The target is a bacteriophage CI repressor helix-turn-helix domain protein from Roseobacteraceae, and the sequence used may represent only one domain. Its binding site is a largely nonpolar surface formed by several helices and neighboring loops, with charged residues along the edges.

Target sequence: MEDANDVGEIIERMKRRFGVDSDSDLAFRLMVSRSAIANWRNRNSIPARYRKLDQGEGDLFLFGGEMTDIERAGMRLAIMRLVRDFSDIAKDFRGFLANYAKAAASVQPYYAEACQDVMNEMEARGSDDPDNCLQLLAYAEFEDQ

Starting design, a 63-residue minibinder: MRSPRERRRRKMREKLESIDFDKYRSPEGKFFLIMYVVYRAMKEGLSPDEILEIIEYLERALA

The predicted pose of the binder on its target:
Amino acid sequence: MEDANDVGEIIERMKRRFGVDSDSDLAFRLMVSRSAIANWRNRNSIPARYRKLDQGEGDLFLFGGEMTDIERAGMRLAIMRLVRDFSDIAKDFRGFLANYAKAAASVQPYYAEACQDVMNEMEARGSDDPDNCLQLLAYAEFEDQ
Amino acid sequence: MRSPRERRRRKMREKLESIDFDKYRSPEGKFFLIMYVVYRAMKEGLSPDEILEIIEYLERALA
């Protein structure tokens, strides 16, 4: 039995929670691709990490949903990359604030790429430890040697 | 326990402990705070592992 009313209602509750009127704006606020919401509707399913966003927070800081270890590692890497890329021109708090909106608008592609990079690193090393792979990626990109 | 690195780490911890996390409970507020603290950590020259520890701390404090 397809629970289309549940998926559609979940999406509409998310829109109300985040104060947006469109699926595209919701995708932006959730840091997913522009097509992700349509895909959820087409599959009649929402990935587990987003299902609780309409009801409240999980123990995860951005979305209120539960993240896998890979997703958590990817979010941490994405944060470091966003700060690097959008604060290099910032000299103080006002400079940071002026660039923050651009950084926030860019979170979805940074998150998606970071998650993919963690997964690729795990595969290349034959590792099932995303945190270790995150540490290796972060050292490669951010060490101040 | 007075290496330059440990002094910097202790100062950063003191700053983190002074934060009123209740002001940042919204998802946007949490993201802003984490971005800003990581920005400060990078300007202070903290290593990647120290920055990752800070992110983990903030995630727990904001949970």
């Amino acid at each position: 039995m397809e629970d289309a009313n549940d998926v559609g209602e979940i999406i509409e509750r998310m829109k109300r929670r985040f104060g947006v009127d469109s699926d595209s704006d919701l995708a932006f606020r959730l840091m997913v691709s522009r097509s992700a919401i349509a895909n959820w509707r087409n599959r009649n399913s929402i990935p587990a990490r987003y299902r609780k966003l309409d009801q409240g927070e999980g123990d995860l800081f951005l979305f209120g949903g539960e993240m896998t270890d890979i997703e958590r590692a990817g979010m941490r890497l994405a944060i470091m990359r966003l700060v690097r890329d959008f604060s290099d021109i910032a000299k103080d708090f006002r400079g940071f604030l002026a660039n923050y909106a651009k950084a926030a608008a860019s979170v979805q592609p940074y998150y998606a790429e970071a998650c993919q990079d963690v997964m690729n690193e795990m595969e290349a090393r034959g590792s099932d430890d995303p945190d270790n792979c995150l540490q290796l990626l972060a050292y490669a990109e951010f060490e101040d040697q | 326990m007075r290496s330059p690195r440990e002094r910097r780490r202790r100062k950063m911890r003191e700053k983190l402990e002074s934060i009123d996390f209740d002001k940042y409970r919204s998802p946007e507020g949490k993201f802003f705070l984490i971005m800003y603290v990581v920005y400060r950590a990078m300007k202070e020259g903290l290593s990647p592992d120290e920055i990752l520890e800070i992110i983990e701390y903030l995630e727990r404090a904001l949970a």

All structures here are predicted, and the binding outcomes are computed from their interfaces rather than measured.

The starting design is the initial reference. Its third helix lies against target Val83, Phe93, Phe96 and Tyr100, and its fourth against target Arg76, Met80 and the stretch from Leu134 to Glu143. Every substitution is made in the binder, and each candidate is built from and compared with the current reference.

The first candidate has threonine in place of Tyr39 and tryptophan in place of Glu56, and is less likely to bind, by the model. Tyr39 rests against target Ser87, Ala90 and Phe96 and hydrogen-bonds to the Asp92 backbone, whereas the short threonine only grazes Val83 and Phe96. Tryptophan also makes less contact with target Arg76 than glutamate does. Either loss could contribute, and the reference stays.

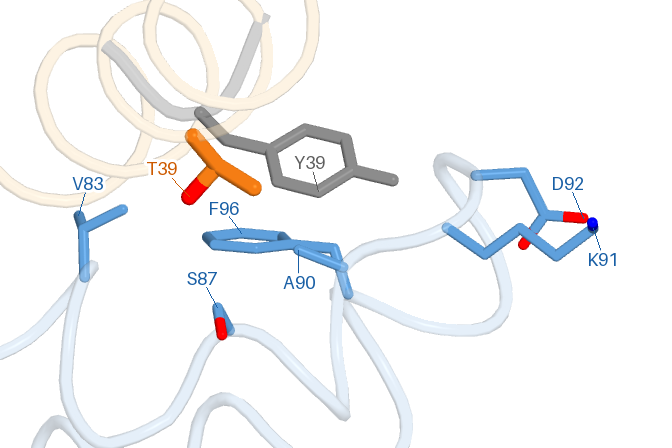
Threonine in place of Tyr39 near target Ser87, Ala90, Asp92 and Phe96, with the old side chain gray, the new one orange and target residues blue. Here and below, any dashes link polar atoms that lie close in one sampled model; the description keeps to bonds found in a majority of the models.

Leucine in place of Phe31, together with tryptophan in place of Tyr39, is predicted to boost binding. Leucine keeps target Tyr100, Ala104 and Val107, trading Leu62 and Leu82 for Met31. The larger tryptophan ring adds contact with target Val83 and Phe93, and its hydrogen bond goes to the Ser87 backbone instead of that of Asp92. Fuller coverage of this nonpolar patch plausibly helps, although neither substitution is isolated. Both carry forward in the new reference.

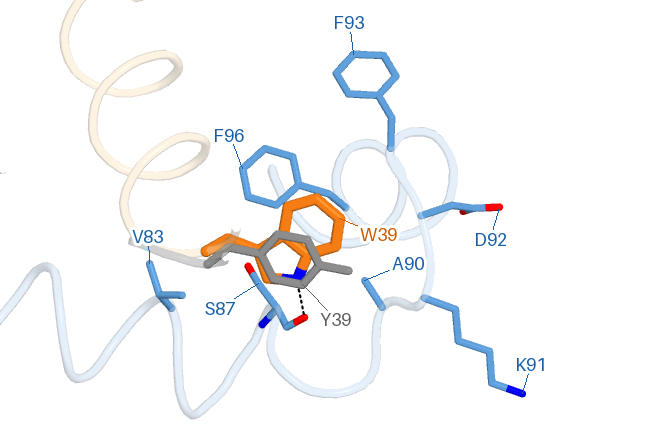
Tryptophan in place of Tyr39, among target Val83, Ser87, Ala90, Phe93 and Phe96.

With isoleucine in place of Leu52, predicted binding is essentially unchanged. Both isomers touch target Met80, Leu134 and Gln135, suggesting that this spot accepts either branching pattern. Binder Glu56 gains a salt bridge to target Arg76, while binder Trp39 loses its hydrogen bond. Leucine is retained.

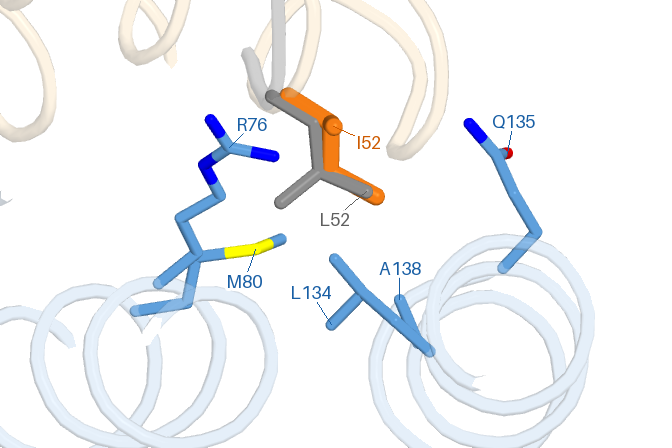
Isoleucine in place of Leu52, beside target Met80, Leu134 and Gln135.

The next candidate carries lysine in place of Ile55 and glutamate in place of Ala63, and the model finds it far less likely to bind. Lysine still meets target Arg76 and Ile79, but brings a positive charge next to an arginine and a nonpolar side chain, a probable mismatch. The binder shifts on the target, and its Leu31, Phe32 and Trp39 each lose an interaction. Position 63, at the chain's end, has no stable target contact either way, so suspicion falls on the lysine, without proof. Neither is kept.

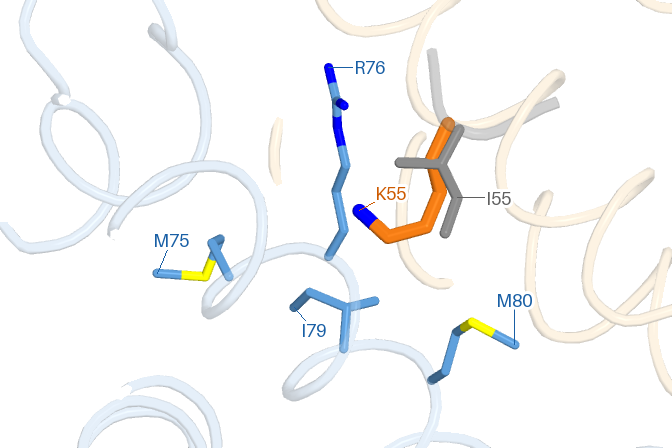
Lysine in place of Ile55, near target Arg76 and Ile79.

Isoleucine in place of Trp39 and tryptophan in place of Met42 are together predicted to diminish binding sharply. Isoleucine holds target Val83, Ala90 and Phe96, but gives up Ser87, Asp92, Phe93 and the backbone hydrogen bond. The new tryptophan touches target Val83 and Phe142 but not Met80. Moving the large ring one helical turn apparently fails to replace what is lost, though the two effects cannot be separated. The reference stands.

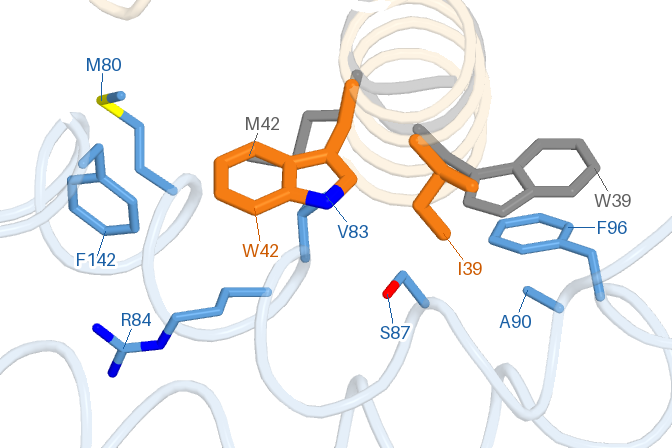
Isoleucine in place of Trp39 and tryptophan in place of Met42, with target Met80, Val83, Phe96 and Phe142.

Aspartate in place of Glu28 leaves the design about as likely to bind. The glutamate lies against target Phe28, while the shorter acid instead hydrogen-bonds to target Tyr100, with backbone participation. New hydrogen bonds may bring little when water can satisfy the same groups, and the substitution is not adopted.

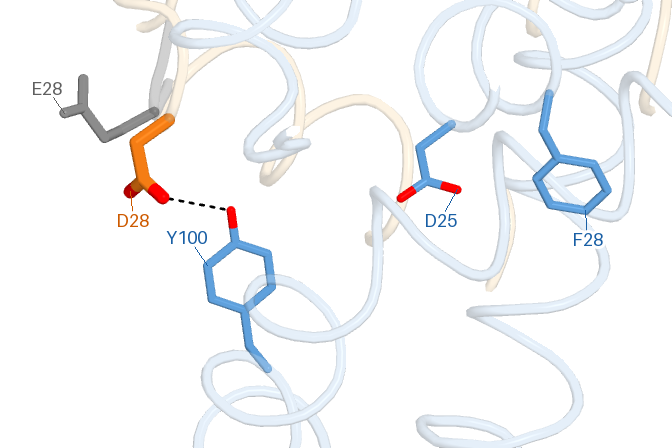
Aspartate in place of Glu28, with target Asp25, Phe28 and Tyr100.

Phenylalanine in place of Ser26 has no appreciable effect on predicted binding. Neither residue at this binder loop position makes lasting contact with the target, so the added ring has no evident partner. Serine remains.

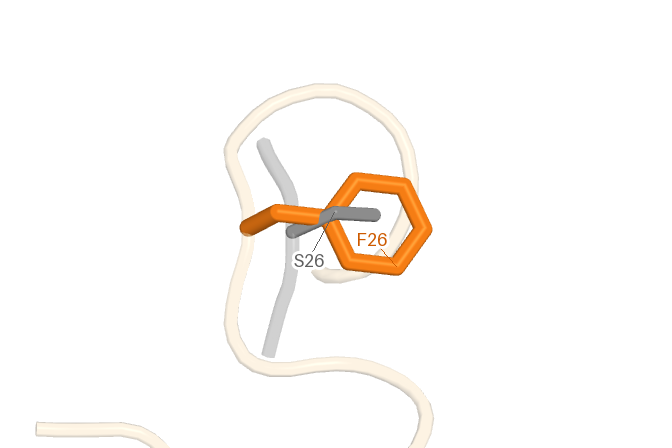
Phenylalanine in place of Ser26, with no target residue close enough to be drawn.

A candidate with phenylalanine in place of Tyr36 and valine in place of Pro48 is, by the model, level with the reference. Phenylalanine preserves the aromatic contact with target Phe93 and Phe96, so the tyrosine hydroxyl appears dispensable. Valine, like proline, is compact and nonpolar, and it meets the same target Ala138, Tyr139, Phe142 and Glu143. Neither carries forward.

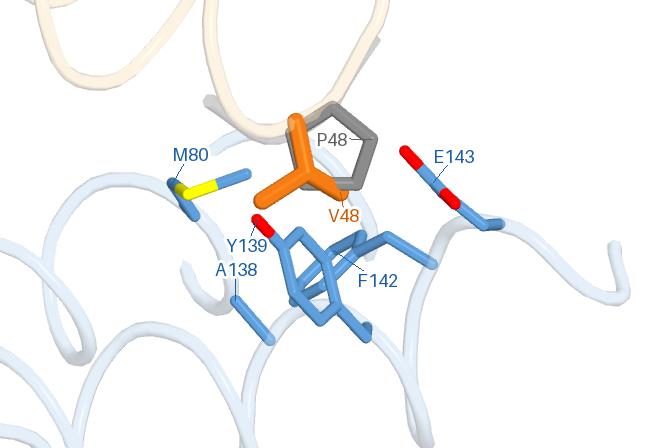
Valine in place of Pro48, against target Ala138, Tyr139, Phe142 and Glu143.

With lysine in place of Glu28, the predicted likelihood of binding holds steady. Lysine maintains the contact with target Phe28 and adds a backbone hydrogen bond to Tyr100. Since two acids and a base fare alike, charge seems to matter little here. Glutamate stays.

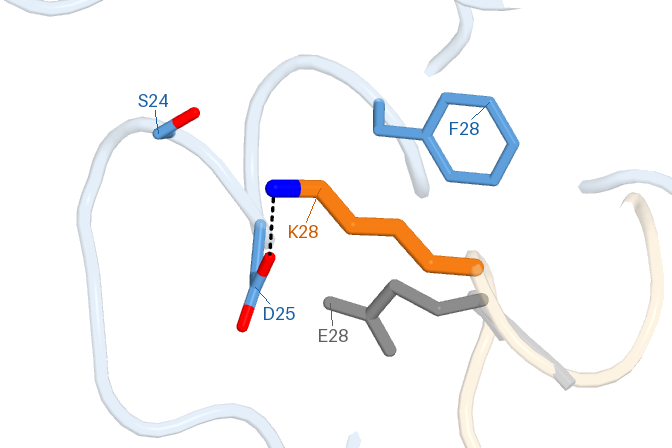
Lysine in place of Glu28, near target Ser24, Asp25 and Phe28.

Isoleucine in place of Met35 is predicted neither to boost nor to diminish binding. It keeps target Phe96 and Tyr100 and gains Phe86, but leaves Leu82, Val83 and Ala103. Nearby, binder Val38 picks up target Ile79 while binder Phe32 loses Phe93. The nonpolar contacts seem to be redistributed without net benefit, and methionine is retained.

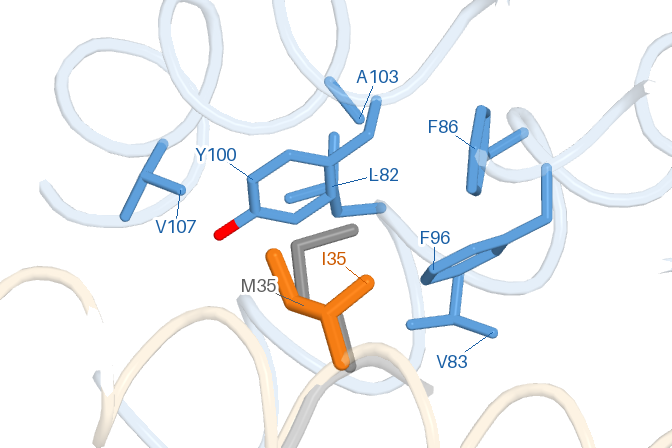
Isoleucine in place of Met35, among target Val83, Phe86, Phe96 and Tyr100.

Lysine in place of Ile51 makes no clear difference to modelled binding. Both residues touch target Met80, although binder Met42 loses Met80 and Phe142 and meets Asp88 instead. The hydrocarbon stem of lysine may stand in for isoleucine while its charge stays in solvent. The reference is unchanged.

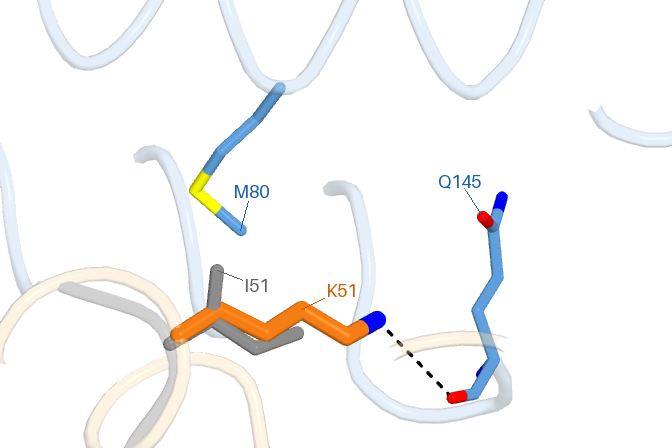
Lysine in place of Ile51, with target Met80 and Gln145.

Alanine in place of Ser26, combined with histidine in place of Glu59, is predicted to diminish binding. Position 26 remains clear of the target. Histidine hydrogen-bonds to target Arg72 and the Leu62 backbone and touches Phe63 and Met75, but forfeits the glutamate's salt bridge with Arg76. That charge pair may be worth more than its replacements, though an effect of alanine on the binder's loop cannot be excluded. Both are dropped.

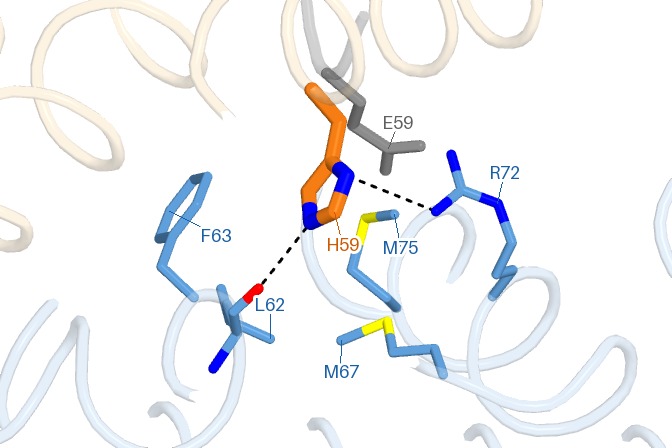
Histidine in place of Glu59, with the old binder laid onto the new pose, near target Leu62, Phe63, Arg72 and Met75.

Tryptophan in place of Glu56, now on its own, leaves predicted binding about the same. The ring only brushes target Arg76, which the glutamate contacts more fully, so that contact seems to count for little. This points to threonine at position 39 as the likelier liability in the first candidate, although the reference has changed since. Glutamate is kept.

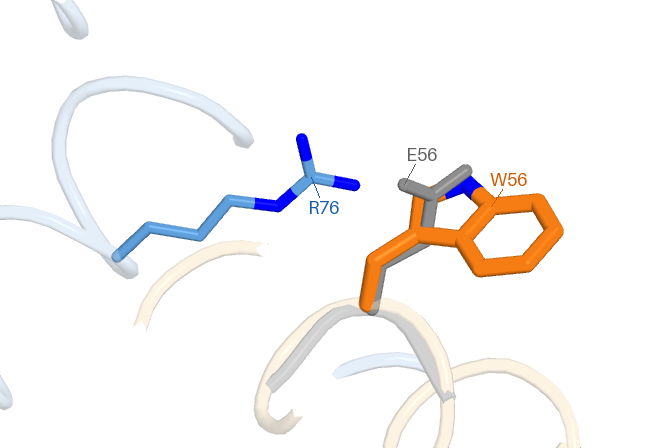
Tryptophan in place of Glu56, beside target Arg76.

With arginine in place of Lys43, the design is no more or less likely to bind, by the model. Lysine makes only glancing contact with target Ala90, whereas arginine lies against Lys91 and hydrogen-bonds to the backbone of both. These bonds to a target loop probably compete with water, which would limit their value. Lysine remains.

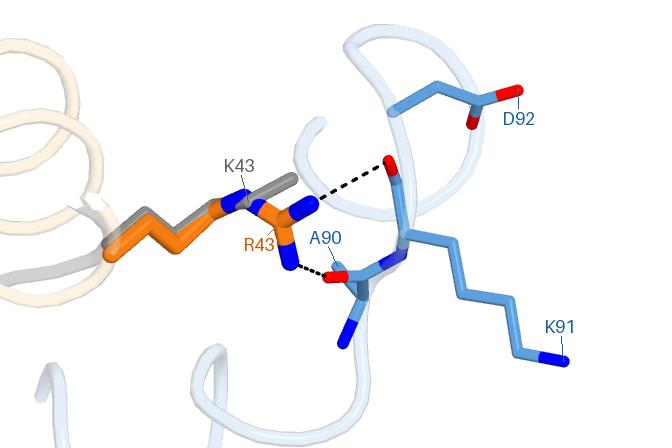
Arginine in place of Lys43, near target Ala90, Lys91 and Asp92.

Threonine in place of Leu31 is predicted to boost binding. The smaller side chain keeps target Tyr100 and relinquishes Met31, Ala104 and Val107, while binder Phe32 loses Phe93, Leu97 and a backbone hydrogen bond. In exchange, binder Ile34 and Met35 meet target Phe61, and binder Pro27 meets Gly58. Less bulk at position 31 may let this target loop settle against the helix, a reading compatible with the earlier step from phenylalanine to leucine. This candidate becomes the reference, carrying Thr31 and Trp39.

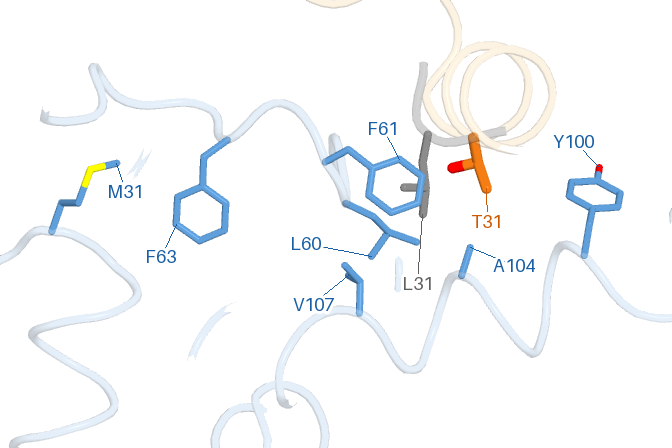
Threonine in place of Leu31, with target Met31, Phe61, Tyr100, Ala104 and Val107.

Tyrosine in place of Phe21 and lysine in place of Glu56 leave modelled binding much as it was. Position 21, in the binder's second helix, does not engage the target. Lysine sits close to the like charge of target Arg76 but forms a salt bridge with Asp131, and the two effects may cancel. Neither substitution is adopted.

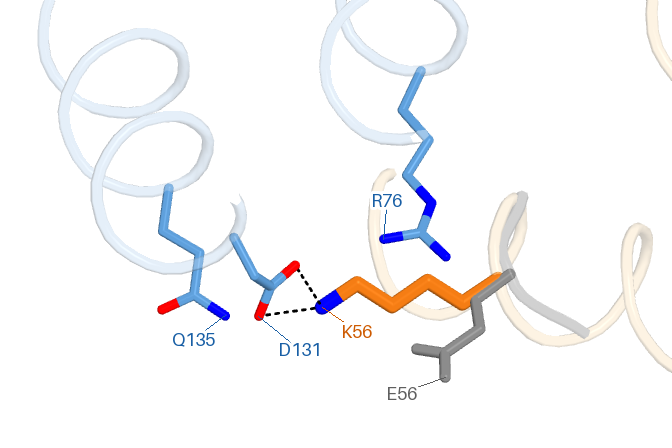
Lysine in place of Glu56, with target Arg76, Asp131 and Gln135.

The candidate with isoleucine in place of Arg7 and leucine in place of Asp49 is about as likely to bind as the reference. Neither original residue has a stable target contact in the reference. Isoleucine, in the first helix, makes none either, and leucine reaches only target Gln135, a polar partner that presumably offers little hydrophobic burial. The reference stays.

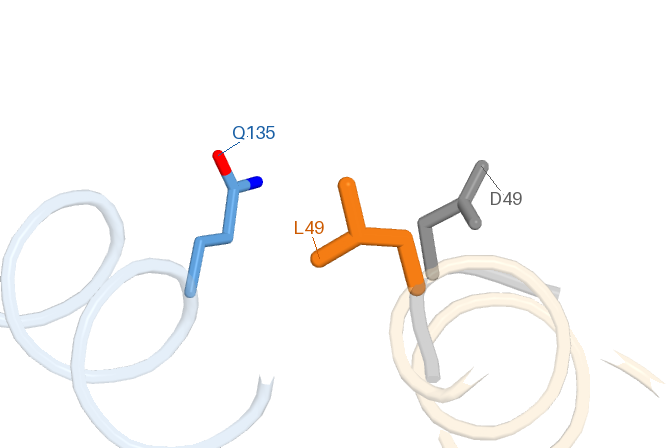
Leucine in place of Asp49, next to target Gln135.

Tyrosine in place of Leu52 makes the design less likely to bind, by the model. The ring retains target Gln135 and meets Arg76, but loses the nonpolar Met80 and Leu134. Binder Met35 also parts from target Phe61. Given the tolerance for isoleucine, this spot appears to suit a medium aliphatic side chain better than a long ring with a polar tip. Leucine stays.

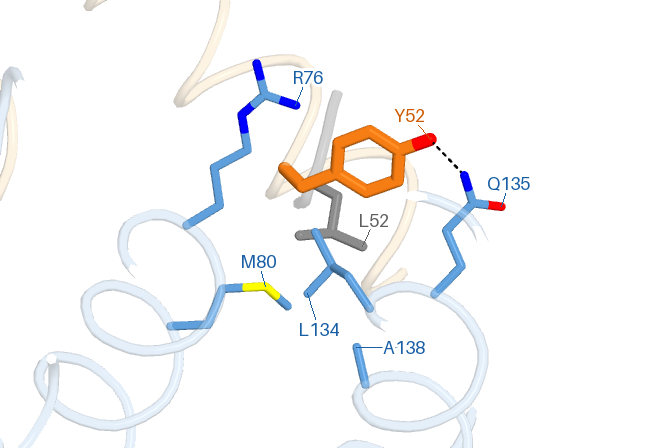
Tyrosine in place of Leu52, with target Arg76, Met80, Leu134 and Gln135.

Glutamine in place of Tyr36, paired with histidine in place of Glu56, is predicted to diminish binding greatly. Glutamine keeps target Phe93 but loses Phe96, while histidine hydrogen-bonds to Arg76. Binder Phe32 regains target Phe93 and Leu97, but binder Pro27 leaves Gly58, Thr31 leaves Tyr100, and Lys30 loses its salt bridge to target Asp59. Because position 56 tolerates tryptophan and lysine, the missing ring at position 36 is the likelier cause, though it is not tested alone. Neither is kept.

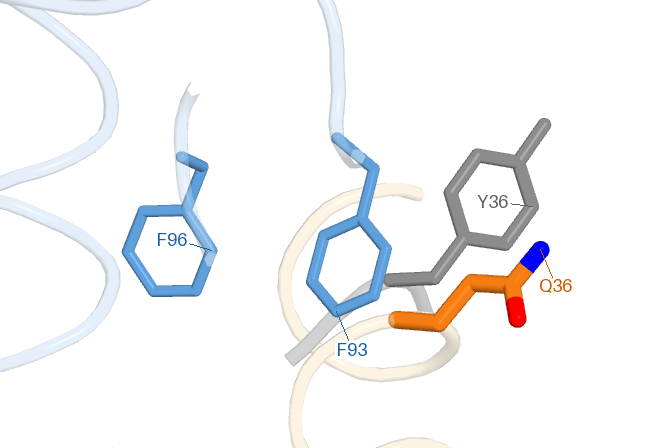
Glutamine in place of Tyr36, beside target Phe93 and Phe96.

The best design overall has threonine in place of Phe31 and tryptophan in place of Tyr39. By the model it is more likely to bind than the starting design, and its interface is predicted with confidence.

Final design: MRSPRERRRRKMREKLESIDFDKYRSPEGKTFLIMYVVWRAMKEGLSPDEILEIIEYLERALA

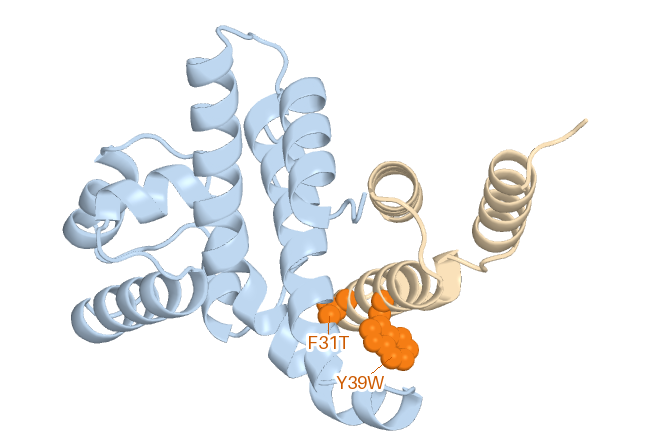
The whole final complex, with the target pale blue, the binder pale orange and the side chains that differ from the start as orange spheres.

For this target, the predictions favor a continuous nonpolar face across the binder's third and fourth helices. Aromatic side chains suit positions 36 and 39, which face target Phe93 and Phe96: tyrosine or phenylalanine at 36, and tryptophan at 39, where it can also hydrogen-bond to the target backbone. Position 31 is best served by the small threonine, apparently letting binder Ile34 and Met35 reach target Phe61. Binder Phe32, Val38 and Met42, with methionine or isoleucine at 35, complete this surface along target Val83, Phe96 and Tyr100.

On the fourth helix, the predictions favor leucine or isoleucine at 52 against target Met80 and Leu134, isoleucine at 55 against Ile79, and glutamate at 59 to pair with Arg76. Proline or valine serves at 48. Positions 28, 43, 49, 51 and 56 tolerate substitution, and extra polar contacts there bring no clear predicted gain.

The clearest thing to avoid is tyrosine at 52. Candidates with paired substitutions also caution, less directly, against threonine or isoleucine at 39, glutamine at 36, tryptophan at 42, a positive charge at 55 and loss of the acid at 59.